Mutating a minibinder against an HD domain-containing protein

The target was an HD domain-containing protein from Gemmataceae.

Target sequence: MLPPNLDTIEQLFTQHGSGAYHGEAVSQLEHALQAAWAAEREGQSVEVVAAALLHDIGHMLADAGELAHLEGRNDFHEEAGANWLRLLFPPSVTEPVRLHVEAKRYLVATDPVYAAKLSPASIQSLELQGGPMSAAECEAFRQNPHFQSAVALRHGDEAAKIPGLRTPDFAHFRRYLTGLIRPQPPAGTIA

Starting minibinder: MTIAELLSDPELRKLVAELGELAEKNGGSTPEVWEELRDLMGNKSIDALRRIVERKIKEAKEKQ

Here is the predicted structure of the unmutated complex.
Amino acid sequence: MLPPNLDTIEQLFTQHGSGAYHGEAVSQLEHALQAAWAAEREGQSVEVVAAALLHDIGHMLADAGELAHLEGRNDFHEEAGANWLRLLFPPSVTEPVRLHVEAKRYLVATDPVYAAKLSPASIQSLELQGGPMSAAECEAFRQNPHFQSAVALRHGDEAAKIPGLRTPDFAHFRRYLTGLIRPQPPAGTIA
Amino acid sequence: MTIAELLSDPELRKLVAELGELAEKNGGSTPEVWEELRDLMGNKSIDALRRIVERKIKEAKEKQ
Repeated sequence: MLPPNLDTIEQLFTQHGSGAYHGEAVSQLEHALQAAWAAEREGQSVEVVAAALLHDIGHMLADAGELAHLEGRNDFHEEAGANWLRLLFPPSVTEPVRLHVEAKRYLVATDPVYAAKLSPASIQSLELQGGPMSAAECEAFRQNPHFQSAVALRHGDEAAKIPGLRTPDFAHFRRYLTGLIRPQPPAGTIA
Repeated sequence: MTIAELLSDPELRKLVAELGELAEKNGGSTPEVWEELRDLMGNKSIDALRRIVERKIKEAKEKQ
């Protein structure tokens, strides 16, 4: 698996993100842009906007194991995406990405308004992902330092399913990413 | 029935939300309601679960 950089990330979205987003009427690129824009319009931090843009990148990673379609299986895209992104971004970006499925489980268990807004595709994947959180799981999740960012990201994720919605383009949100890149070692030092 | 079937039924979803609100007022929590419903859902139909949830709502209101 090649290490991430901003050009590779942009190419994943522009070359592979035109595919349908898992049972929704938007492409993966459209979904990512809508999620980032929702977070931006809500006044979320630059880290949450970046995390919203990137949160489903694990679906597009060719090396993310056998993500070739076995319908009915949890693909753990949030873990794969976060693990790849942590090579480039700090935990303030990667942990909301890692946690965004858990945030769905939390919100279904605690927020009936959120539960009423779930798309059919999100409902189906919820069952594969473990369903609503238990009380003990909710307590543990609230203690996570990235809890609030994960919940904020998840609200944008669920809102990002509007066919034909005009959004800023990838270049608009790339500026958020540039400022969040961790200091990188000189070329050739990563094995 | 499954979690997906429950969440896809708007009337049942509203009843579960109401039961969660009542549980919160009575010192319980909405996640605990979900835990209880998951134990009950097994091989029950939507209609059977709806009747159970309606009864629990009535009982919860009588405690208040």

All structures and binding outcomes here came from computer models, and none was measured.

The first round made I3T/R13T in the binder, and the predicted effect was negative. Ile3, in the first helix, had rested on the target's Pro132, and Arg13, in the second, on its Ala116. The threonines kept both contacts, and Thr3 added a backbone hydrogen bond to the target's Glu127. Shorter side chains may have buried less surface, but neither mutation could be blamed individually. The starting design remained the parent.

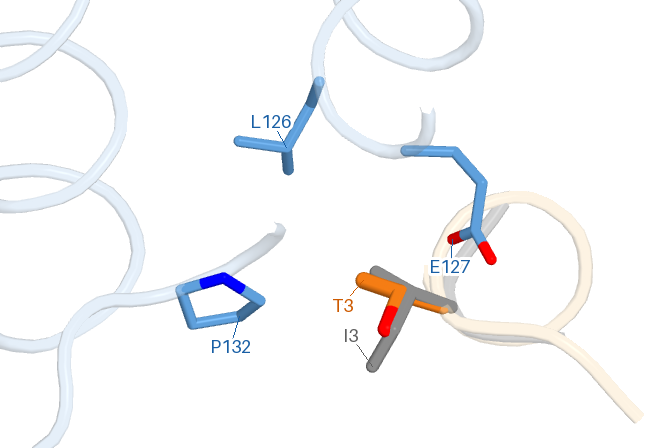
I3T near the target's Leu126, Glu127 and Pro132, with the old side chain gray, the new one orange and target residues blue. Here and below, any dashes link polar atoms that lie close in one sampled model; a bond that most other predictions lack is treated as absent in the text.

Round two tried A4M, which was predicted to be deleterious. Ala4, in the first helix, had hydrogen-bonded through its backbone to the target's Glu127. Met4 lay against the target's Pro132 instead, and the binder sat differently, perhaps because the longer side chain did not fit the original arrangement.

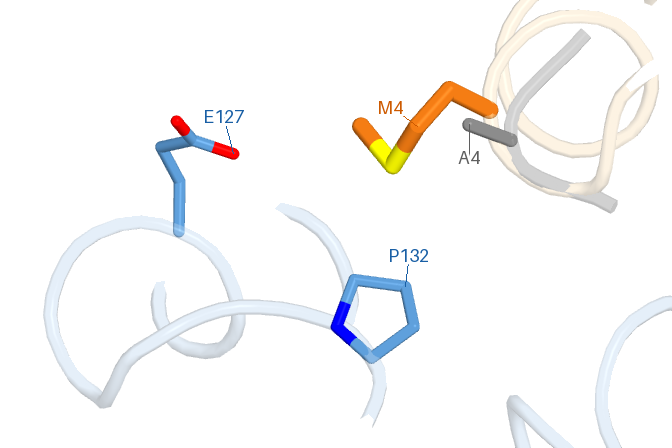
A4M with the target's Glu127 and Pro132, the old binder overlaid on the new pose.

P31L, in round three, gave a large predicted loss. Pro31, in the third helix, had nestled among the target's Ala109, Ala135 and Cys138. With leucine there, the binder could not be placed reliably. A bulkier side chain may have been hard to accommodate.

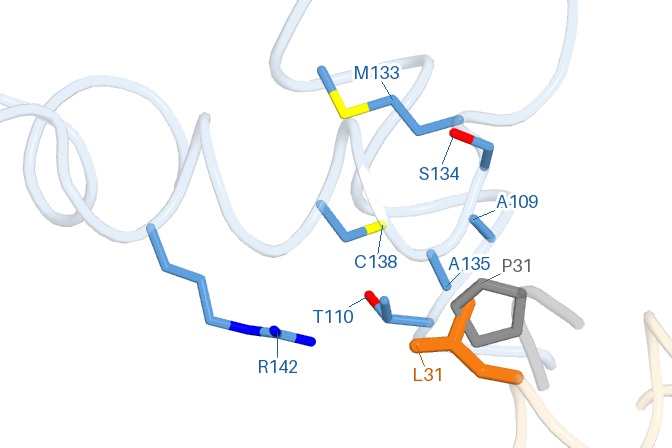
P31L among target residues including Ala109, Ala135 and Cys138.

Round four's E35Q variant was predicted to bind much more weakly. Glu35, also in the third helix, had leaned on the target's Ser134 and hydrogen-bonded to the backbone of Ala135. No dependable complex emerged with glutamine, which is similar in size but uncharged and may have been a poorer partner for that backbone.

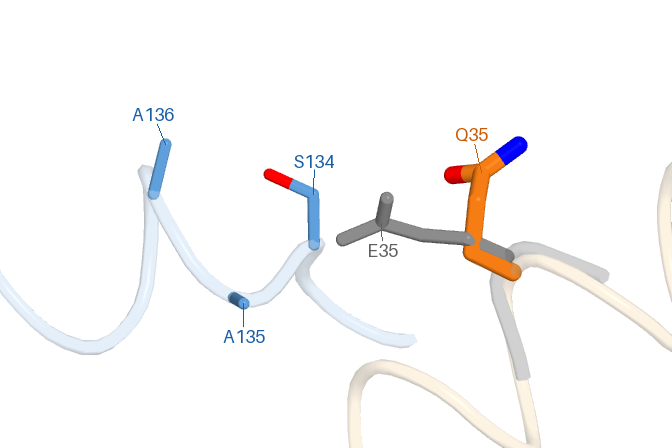
E35Q beside the target's Ser134, Ala135 and Ala136.

In round five, E32L had a negative predicted effect. Glu32, in the same helix, had only grazed the target's Ala135, yet leucine left the binder's position uncertain. So faint a contact did not explain the result.

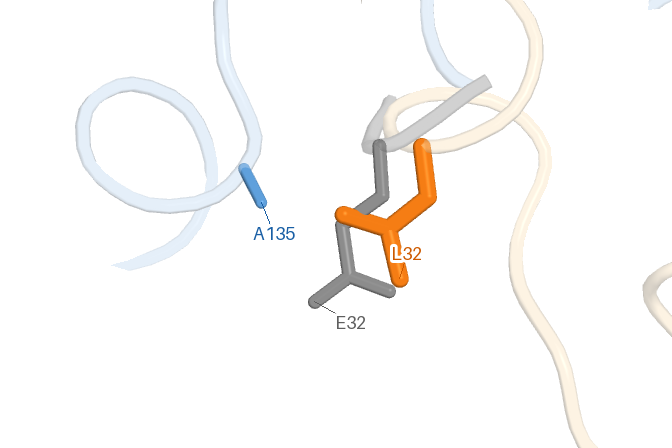
E32L near the target's Ala135.

Round six combined P31I/R38F and was predicted to be strongly deleterious. Along with Pro31, it replaced Arg38, farther down the third helix, which had hydrogen-bonded to the backbone at the target's Gly130 and Pro132 despite the nearby positive charge of its Arg105. The pair yielded no trustworthy complex. Phenylalanine's side chain cannot make those bonds, and isoleucine may have been too bulky, but their effects could not be separated.

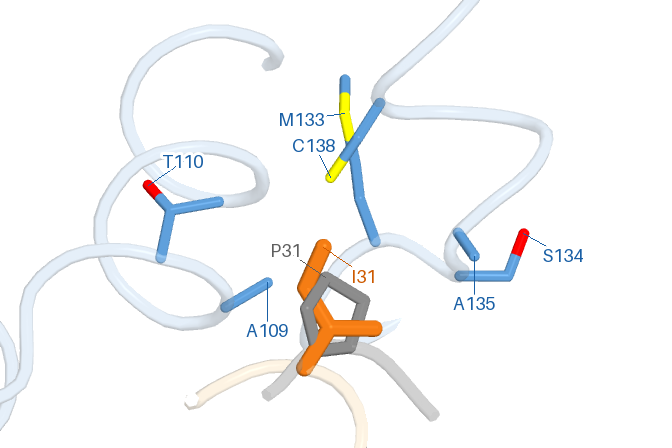
P31I and its target surroundings, including Ala109, Ala135 and Cys138.

A17Q followed in round seven, with a large predicted loss. Ala17, in the second helix, had sat against the target's Pro112. The glutamine variant had no well-defined placement, possibly because a long polar side chain was a poor match for the nonpolar ring.

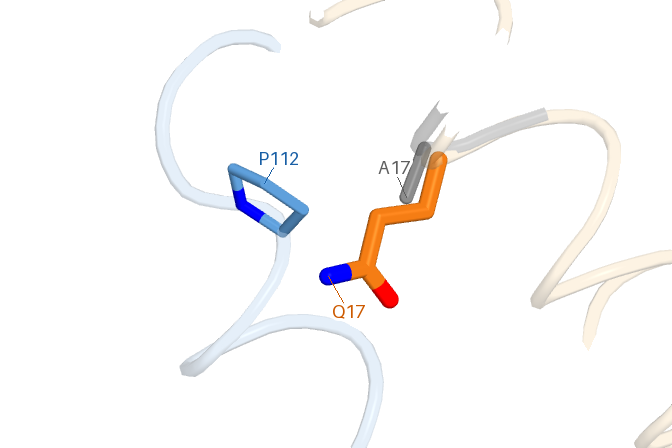
A17Q next to the target's Pro112.

For L7R, in round eight, the predicted effect was strongly negative. Leu7, in the first helix, had lain against the target's Val108 and Ile123. Arginine probably brought a charge into this hydrophobic patch, and the model could no longer seat the binder convincingly. The parent was still the starting design.

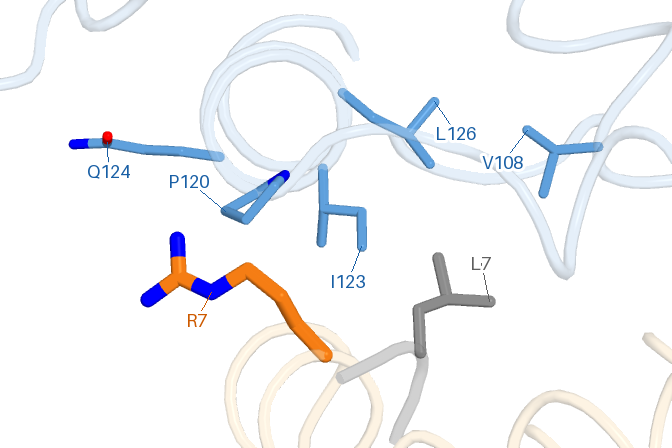
L7R among target residues including Val108, Ile123 and Leu126.

Round nine introduced G20M, which was predicted to bind much more tightly. Gly20, in the second helix, had made no lasting contact, whereas methionine reached the target's Thr110, Pro112 and Ala115. The binder's Arg13 also gained hydrogen bonds to the backbone of the target's Ala115 and Ala116, plus contact with Lys117. The flexible, nonpolar side chain probably filled a gap, and replacing glycine may have steadied the helix. This design became the parent.

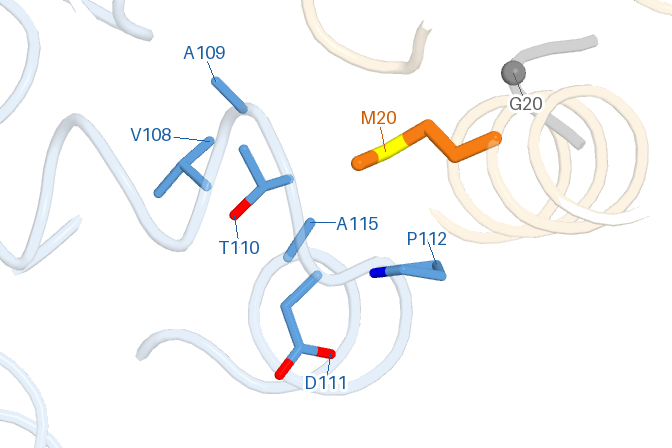
G20M with target residues including Thr110, Pro112 and Ala115.

P31V, in round ten, was predicted to be beneficial. In this parent, Pro31 had touched the target's Ala135 and Cys138. Valine touched Ser134 and Ala135, while the binder's Glu35 lost its contacts with those two residues. The contacts alone did not explain the gain. Valine is closer to proline in size than leucine or isoleucine and may have fitted better, although those two had been tried without Met20. Val31 was carried forward.

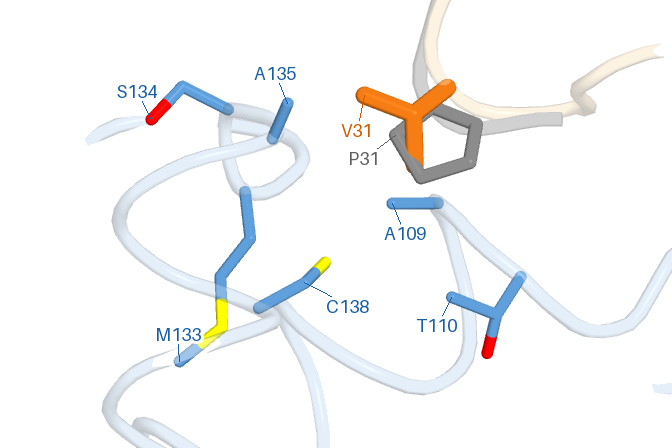
P31V with target residues including Ser134, Ala135 and Cys138.

Round eleven tested E24R, and it was predicted to be neutral. Glu24, in the second helix, had just brushed the target's Thr110 and Pro112. Arginine settled against Pro112, but reversing the charge seemed to matter little beside these uncharged residues. The parent kept Glu24.

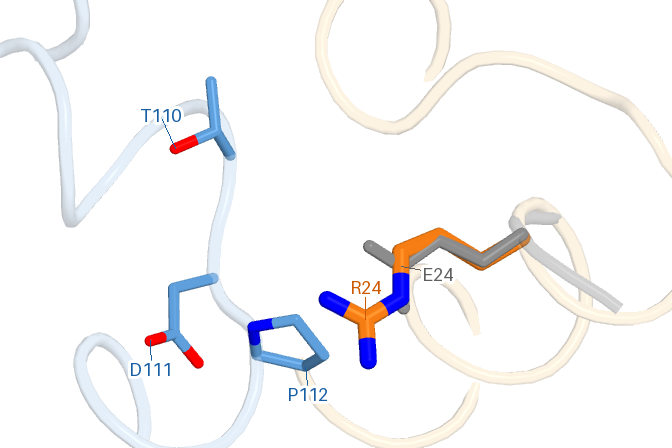
E24R near the target's Thr110, Asp111 and Pro112.

With E21M, in round twelve, predicted binding was essentially unchanged. Glutamate and methionine both rested on the target's Pro112 from the second helix, suggesting that the carbon portion of either side chain sufficed. The mutation was not kept.

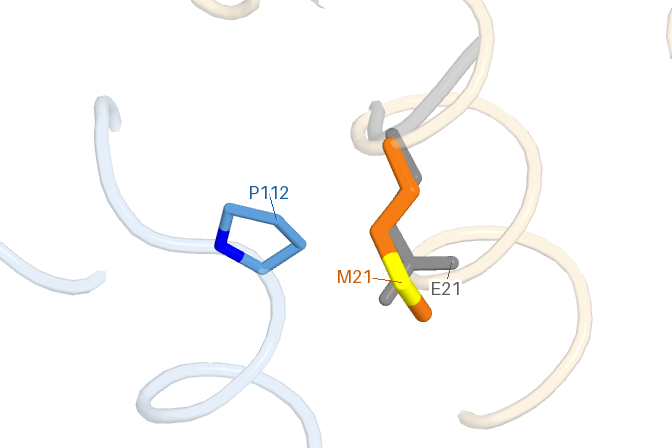
E21M beside the target's Pro112.

Round thirteen paired E21M/T30P, for neither a predicted gain nor a loss. Met21 again touched the target's Pro112. Thr30, at the start of the third helix, had hydrogen-bonded to the backbone of the target's Ala109, while proline leaned on Thr110 instead. The binder's Val31 now touched Ala109 and formed a backbone-to-backbone hydrogen bond with it, and Glu35 recovered its bond to the target's Ala135. The gains and losses may have balanced, and the parent stayed the same.

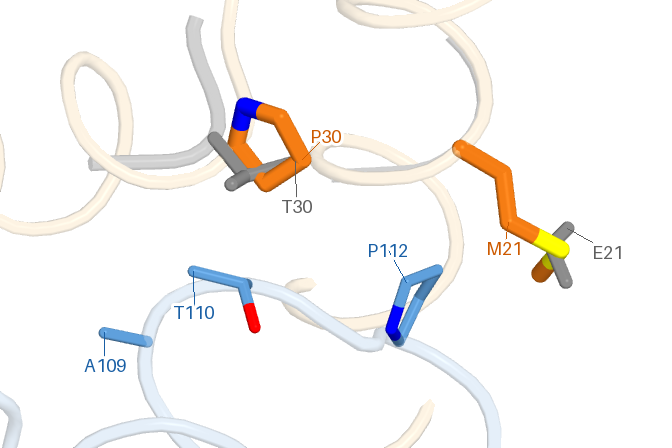
T30P and E21M with the target's Ala109, Thr110 and Pro112.

In round fourteen, A17V/T30P had a positive predicted effect. Ala17 had touched only the target's Pro112, but valine also reached Ala115 and Ala116. Pro30 and its neighbors repeated the previous round's rearrangement, and the binder's Arg38 stopped resting on the target's Pro132. Since T30P had been predicted to add little alongside E21M, the wider nonpolar contact of Val17 was a plausible cause, but A17V was never tried alone. Both mutations entered the parent.

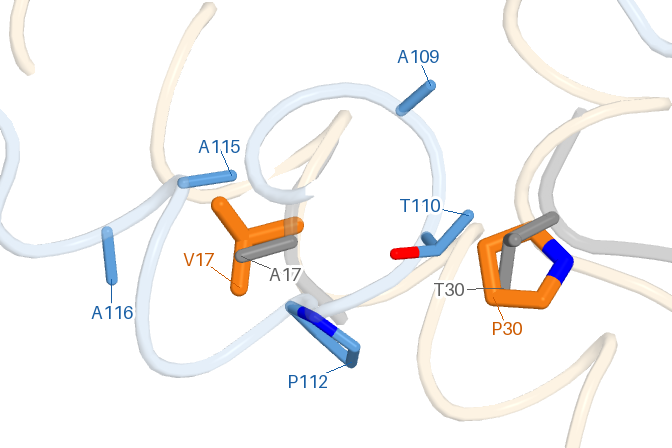
A17V and T30P with the target's Ala109, Thr110, Pro112, Ala115 and Ala116.

Round fifteen's M20L was predicted to be strongly deleterious. Methionine had spanned the target's Pro112 and Ala115. Leucine touched only Pro112, and the binder's Val17 lost its own contact with that proline. Both side chains are hydrophobic, so the difference was probably shape, with branched leucine lacking methionine's reach and flexibility. Met20 stayed.

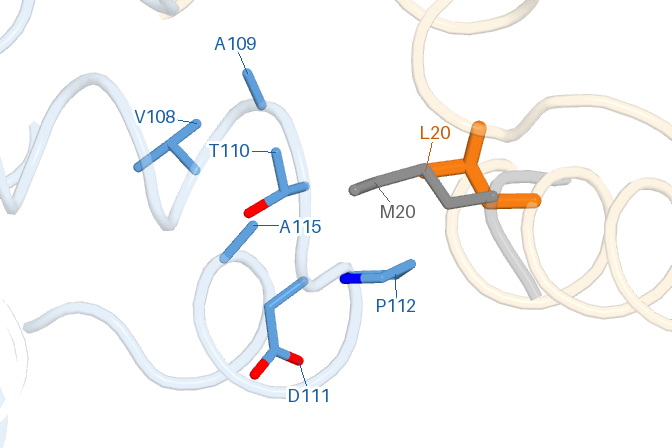
M20L with target residues including Pro112 and Ala115.

R13I/E35S, in round sixteen, produced a large predicted loss. Arg13 had rested on the target's Ala116 and hydrogen-bonded to the backbone of Ala115, Ala116 and Leu118, whereas isoleucine only skimmed Ala115. Ser35 made no persistent contact, giving up Glu35's bond to the target's Ala135. The binder's Val17 and Met20 also came away from the target's Ala115, and its Ala4 stopped leaning on Glu127. Losing the backbone bonds probably loosened the interface, though each mutation's share was unknown. Neither was kept.

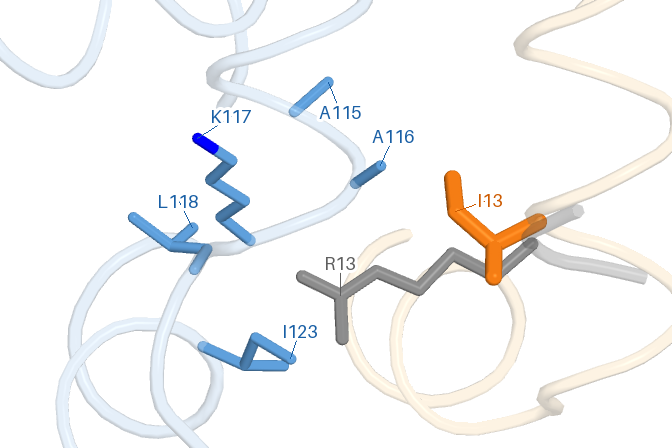
R13I near the target's Ala115, Ala116, Lys117 and Leu118.

The best design came from round fourteen and carried A17V/G20M/T30P/P31V. It was predicted to bind much more tightly than the starting design, with a confidently modelled interface.

Final minibinder: MTIAELLSDPELRKLVVELMELAEKNGGSPVEVWEELRDLMGNKSIDALRRIVERKIKEAKEKQ

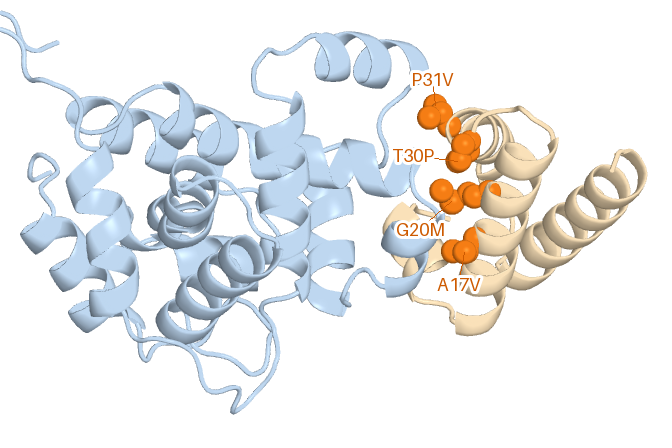
The final complex, with the target pale blue, the binder pale orange and side chains that differ from the start as orange spheres.

The predictions favor well-fitted nonpolar side chains against this target, surrounded by hydrogen bonds to its backbone. The target's Pro112, Ala115 and Ala116 were best served by methionine at binder position 20, with a compact nonpolar residue such as valine at 17. Around the target's Ala109, Thr110, Ser134 and Ala135, they favor valine at binder position 31, with proline accepted at 30. The binder's Leu7 supplied hydrophobic contact with the target's Ile123, and its Ile3 and small Ala4 lay along Glu127. Its Trp34, never mutated, covered the target's Val108, Ala109 and Pro132.

Among the binder's polar residues, the predictions favor keeping Glu35 for the backbone of the target's Ala135. They also lean toward Arg13 for the backbone at Ala115, Ala116 and Leu118, and Arg38 for that at Pro132, although both arginines were changed only in pairs. Binder positions 21 and 24 tolerated the substitutions tried. The predictions argue against methionine at 4, arginine at 7, glutamine at 17 or 35, glycine or leucine at 20, side chains bulkier than valine at 31, and leucine at 32.